Designing a minibinder against a Planctomycetota universal stress protein

The target is a universal stress protein from Planctomycetota, possibly a single domain of it: MAETNYFAKTKIVVPFDFSDFSAGAVETACKIASRNEQVTVLHVIDPAQLHGFDDNGGYELAGELGNSLANIEGANEIDEANRKKALQAMQDLFEKSDCVGVHFAAVVDAPTIGIVEFASQNGVELIVMPSHGRTGIKRLLIGSVAEHVVRSAHCPVLVLR

The starting binder is an 85-residue miniprotein: MLKIRMIYDKIGENEKSLDAEILKEDEDGDEDEYKMVGEIDLKYKDGKIEIELNGVSKDFKEAKEKLIEIAIYVKNNIFEKLVSN

All structures and binding outcomes here are predictions from modeled complexes of target and binder, not measurements.

With the starting design as the reference, what does K to F at binder position 81 do?

Prediction: The mutant is predicted to bind far more weakly. K81, on the binder's helix, rests against target K31 and I32 and hydrogen bonds to the I32 backbone. With F81, the complex cannot be modeled reliably. The ring cannot donate that hydrogen bond and may be too bulky here. K81 stays.

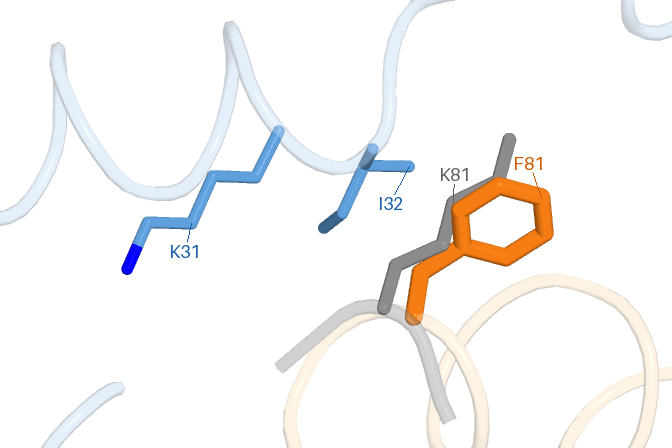
K to F at position 81 beside target K31 and I32, with the old side chain in gray, the new one in orange and target residues in blue. These views use one predicted model apiece and draw its polar contacts as dashes; the text goes by what most predictions agree on, which may be fewer bonds.

What happens with R to I at position 5, in the binder's first strand?

Prediction: This substitution is expected to enhance affinity. Both side chains contact target V150, but branched, nonpolar isoleucine probably suits a valine neighbor better than a long, charged arginine. Binder K3 also gains a hydrogen bond to the V150 backbone. The mutant becomes the reference, the best design so far and the basis for further substitutions.

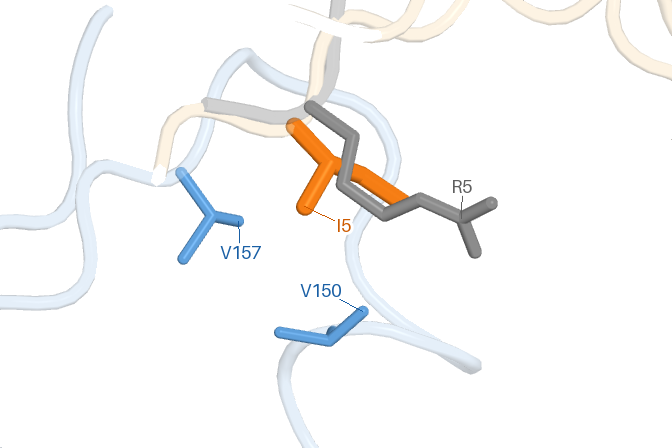
R to I at position 5, with target V150 and V157.

How does the first strand respond to L to F at position 2, I to V at position 5 and M to Q at position 6?

Prediction: Predicted affinity falls. F2 loses the faint contact L2 had with target Y6. V5 still meets target V150, and Q6 keeps the backbone hydrogen bonds to target V157 and V159 and the contact with L158. A smaller residue at 5 or a polar one at 6 may cover these nonpolar partners less well, but the three effects cannot be separated. None is kept.

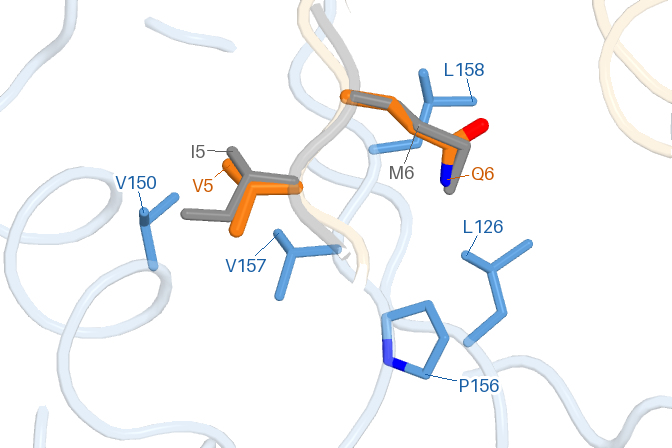
M to Q at position 6 and I to V at position 5, with target L126, V150, P156, V157 and L158.

What is the effect of L to I at position 82, near the end of the binder's helix?

Prediction: The substitution is predicted to boost binding. I82 touches target T28 and I32, as L82 did, and binder M1 picks up a contact with target H154. Isoleucine branches closer to the backbone and may fit the target helix more snugly, although the unchanged partners leave the reason uncertain. This mutant is the new reference.

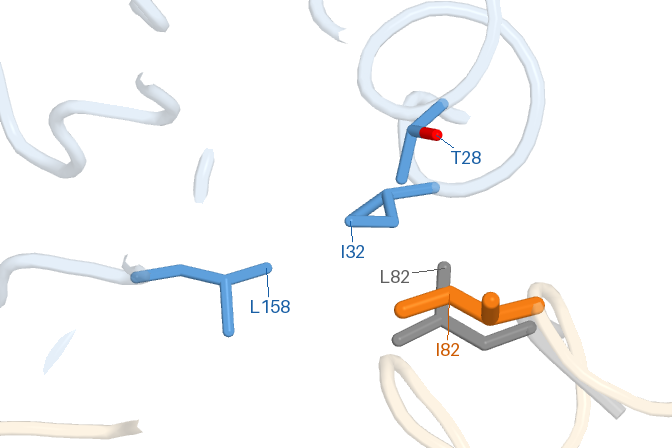
L to I at position 82, with target T28, I32 and L158.

What about D to A at position 30, in a binder loop?

Prediction: The change is predicted to be neutral. Neither residue makes lasting contact with the target, so removing this negative charge probably goes unnoticed at the interface. The reference keeps D30.

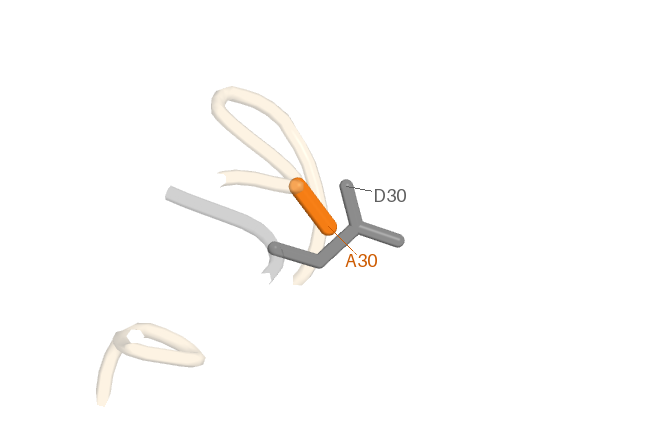
D to A at position 30, with no target residue near enough to show.

What follows from L to F at position 2, I to V at position 70 and I to V at position 82?

Prediction: The mutant is predicted to bind more weakly. Position 2 has no stable target contact before or after. On the helix, V70 loses the contact I70 made with target Y6, and V82 keeps target I32 but no longer reaches T28. Binder M1 also parts from target H154, and binder Y73 from target F7. The shorter valines may leave gaps, though no substitution is tested alone. The reference is unchanged.

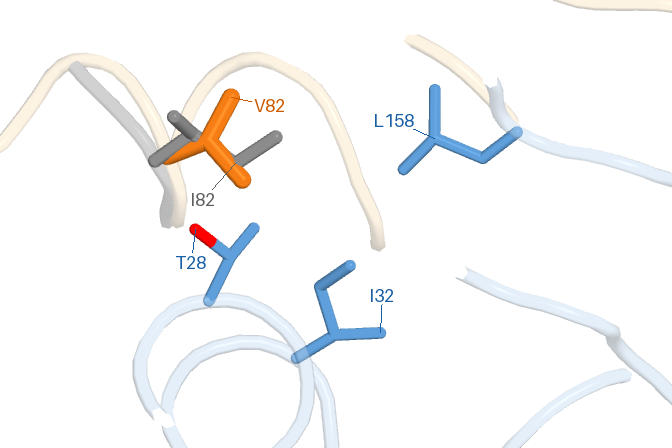
I to V at position 82, with target T28, I32 and L158.

How does Y to N at position 34, in the binder's third strand, fare?

Prediction: Predicted affinity stays about level. Binder Y34 only grazes target H154, and the smaller N34 has no lasting contact. Binder M1 also loses touch with H154, which suggests that these peripheral contacts are worth little. The substitution is not adopted.

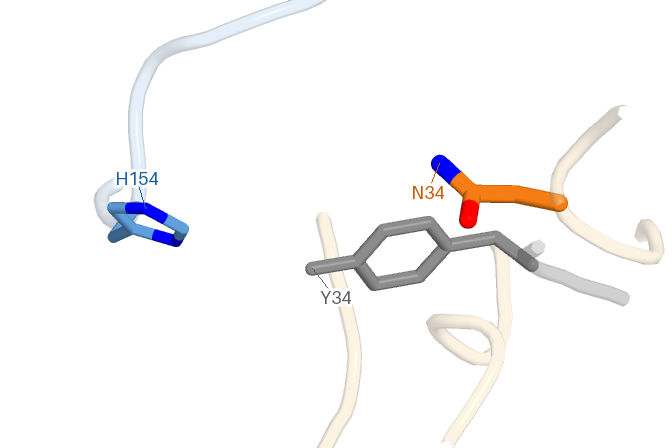
Y to N at position 34, with target H154.

What comes of D to Y at position 9, L to A at position 18 and K to Y at position 81?

Prediction: Together they are predicted to be strongly deleterious, and no dependable binding arrangement emerges. In the reference, binder D9 forms a salt bridge with target R161, L18 on the second strand brushes target L158, and K81 lies against target K31 and I32. Tyrosine cannot form that salt bridge, and an aromatic ring at 81 recalls the first mutant. Either could contribute, as could the smaller residue at 18. All are discarded.

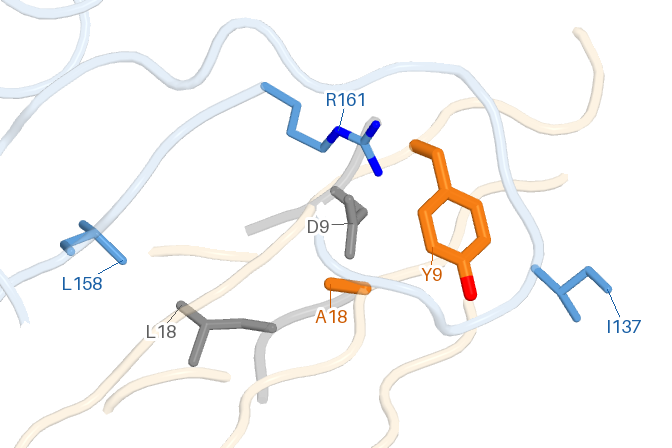
D to Y at position 9 and L to A at position 18, with target I137, L158 and R161.

What do D to A at position 30, L to V at position 67 and K to R at position 81 do together?

Prediction: Predicted affinity rises. Loop position 30 and helix position 67 make no sustained target contact in either form. K81 lay against target K31 and I32, close to the like charge of target K9. R81 keeps the I32 contact and hydrogen bonds to the I32 backbone and to target S34, with the K9 proximity and K31 contact gone. Binder M1 and I78 lose their contacts with target H154 and F7, respectively.

Arginine offers more hydrogen bond donors than lysine, which plausibly suits the end of this target helix. The change at 30 appeared neutral alone, but those at 67 and 81 are never separated, so credit to R81 remains an inference. All three enter the reference.

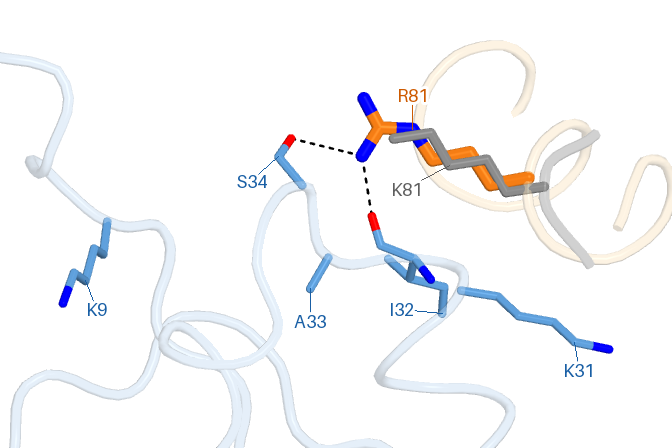
K to R at position 81, with target K9, K31, I32, A33 and S34.

How does N to E at position 76, on the binder's helix, affect binding?

Prediction: No clear change in affinity is expected. Neither side chain engages the target, so the added charge has no evident partner. Binder Y73 gains a hydrogen bond to the backbone of target F7, without apparent benefit. N76 remains.

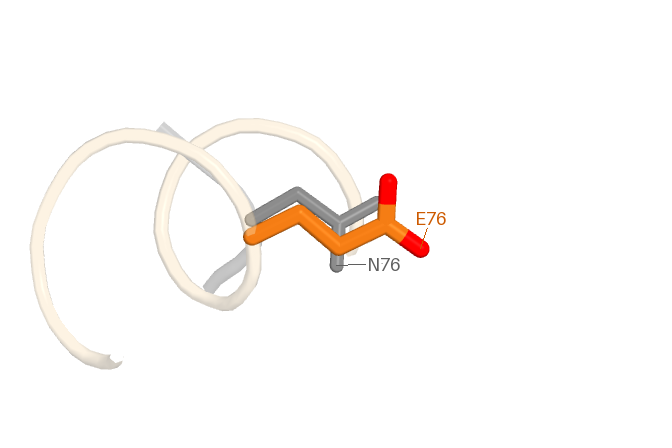
N to E at position 76, with no target residue close enough to draw.

What is the result of K to M at position 3, I to R at position 4 and R to V at position 81?

Prediction: The combination is expected to reduce affinity sharply, leaving the binder's placement uncertain. Binder K3 normally hydrogen bonds to the backbone of target V150, R151 and A153, while I4 sits against target P156 and pairs its backbone with V157. Methionine and valine cannot replace the side-chain hydrogen bonds of K3 and R81, and arginine at 4 brings charge to a nonpolar contact. Their separate costs are unknown, and the reference stands.

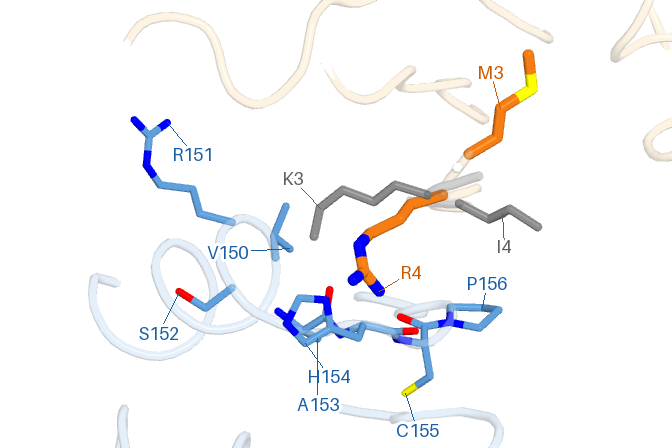
K to M at position 3 and I to R at position 4, laid onto the reference pose, with target V150 through P156.

What about M to H at position 6, Y to W at position 8 and L to K at position 18?

Prediction: This mutant is predicted to bind much more weakly and yields no trustworthy complex. In the reference, binder M6 and Y8 hydrogen bond through their backbones to target V157, V159 and R161, while their side chains cover L158 and L160. Binder L18 lightly touches target L158. Polar groups near that leucine, or a larger ring at 8, might disrupt the strand pairing, but no single cause is established. None is carried forward.

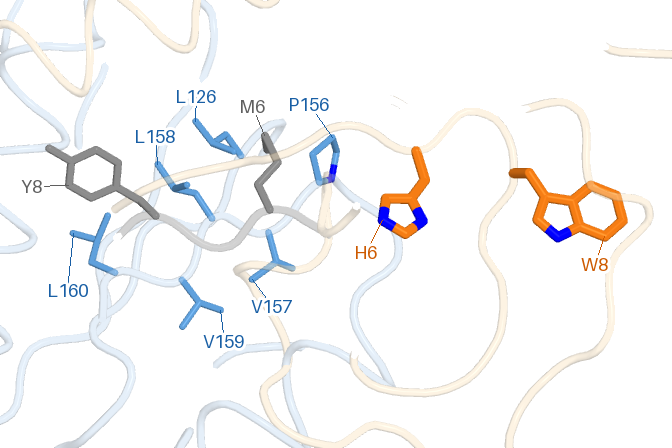
Y to W at position 8 and M to H at position 6, laid onto the reference pose, with target L126 and P156 through L160.

What does K to W at position 3 do?

Prediction: The substitution is predicted to diminish binding. W3 lies against target A153 and H154 but gives up the lysine's hydrogen bonds to the V150, R151 and A153 backbone and its contact with R151. Binder Y73 gains hydrogen bonds to target N5 and F7, and binder I78 touches F7, yet these do not compensate. Backbone carbonyls at the end of a helix attract positive donors, which likely explains the preference for lysine. K3 is retained.

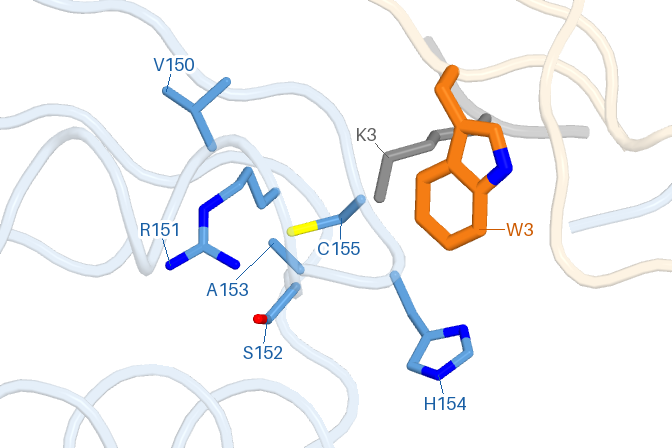
K to W at position 3, with target V150 through C155.

What happens with E to K at position 25, in the binder's second strand?

Prediction: The charge reversal is predicted to be neutral, probably because neither residue holds a contact with the target. Binder N85 loses its contact with target K31 at no apparent cost. The reference keeps E25.

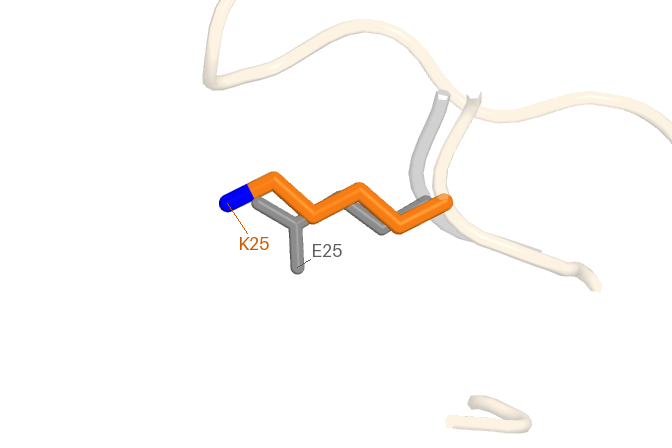
E to K at position 25, with no target residue within drawing range.

And K to D at position 66, on the binder's helix?

Prediction: The mutant is expected to bind about as tightly as the reference. Lysine and aspartate both lack a stable target partner here, so the sign of the charge seems unimportant. K66 stays.

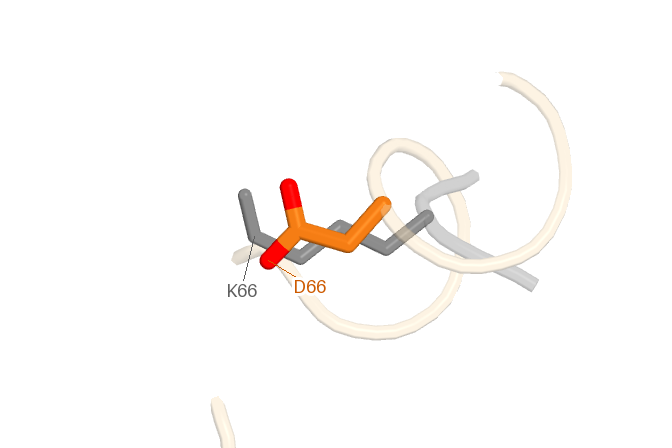
K to D at position 66, with no nearby target residue to show.

How does Y to N at position 34 behave in the current reference?

Prediction: Predicted affinity again holds steady. Binder Y34 now skims target R151, a contact N34 does not maintain. Binder K3 loses its contact with the R151 side chain and its hydrogen bond to A153 but keeps its bonds to the V150 and R151 backbone, which may be enough. Y34 remains.

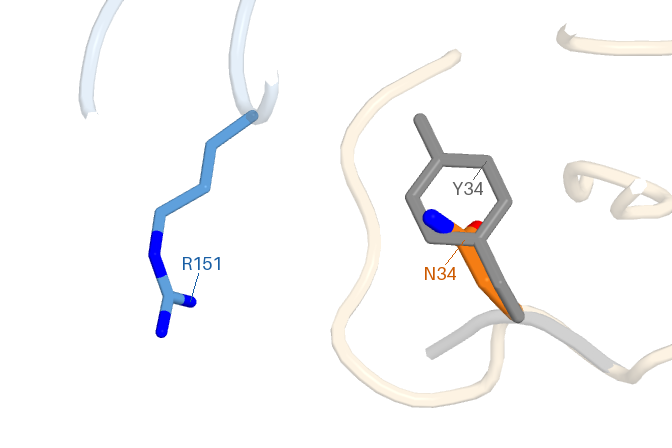
Y to N at position 34, with target R151.

What is the effect of I to K at position 78, on the binder's helix?

Prediction: The substitution is predicted to diminish binding severely, and the binder can no longer be placed with confidence. I78 makes a nonpolar contact with target I32. Lysine would probably bury a charge there with nothing to offset it. I78 is kept.

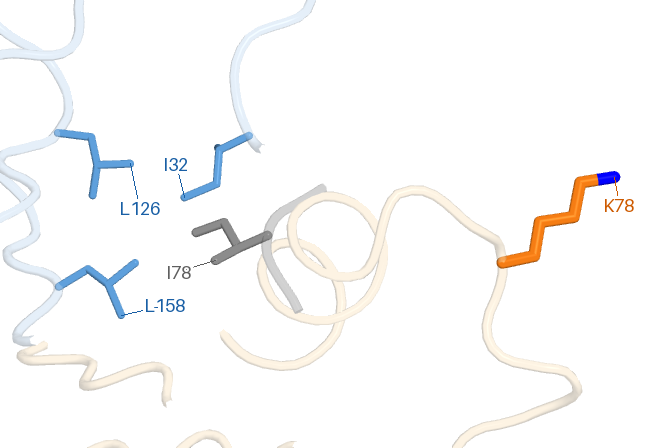
I to K at position 78, laid onto the reference pose, with target I32, L126 and L158.

The best design overall carries R to I at position 5, D to A at position 30, L to V at position 67, K to R at position 81 and L to I at position 82. It is predicted to bind far more tightly than the starting design, and its interface is modeled with confidence.

Its sequence is: MLKIIMIYDKIGENEKSLDAEILKEDEDGAEDEYKMVGEIDLKYKDGKIEIELNGVSKDFKEAKEKVIEIAIYVKNNIFERIVSN

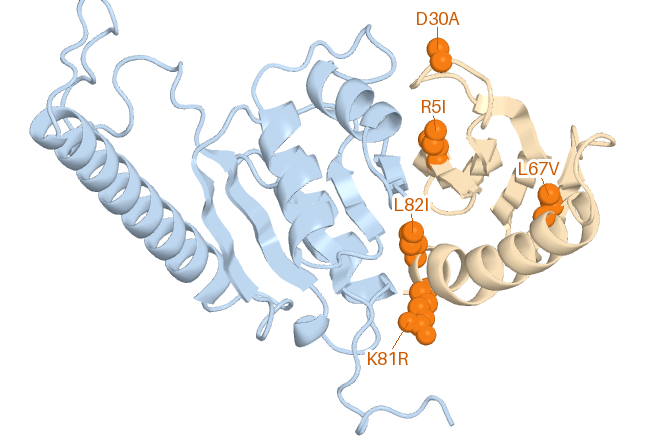
The whole final complex, with the target in pale blue, the binder in pale orange and the side chains that differ from the start as orange spheres.

What does this target want from a binder?

The predictions favor a strand that pairs with the target through backbone hydrogen bonds, from binder positions 4, 6 and 8 to target V157, V159 and R161. At position 3 they favor a positive donor, lysine, aimed at the backbone of target V150, R151 and A153, and at position 5 a nonpolar isoleucine against V150. Binder I4, M6 and Y8 cover target P156, L158 and L160, while I7 and the acidic D9 engage R161. Support for I4, M6, Y8 and D9 comes only from combined substitutions, and I7 is untested.

On the binder's helix, the predictions favor isoleucine at 78 and 82 against target I32, with I82 also reaching T28. Position 81 appears to need a long, positive hydrogen bond donor, probably arginine, for the I32 backbone and target S34. They disfavor tryptophan at 3, lysine at 78 and phenylalanine at 81, and less certainly polar residues at 4 and 6 or shorter side chains at 5, 70 and 82. The substitutions tried alone at 25, 30, 34, 66 and 76 make little predicted difference.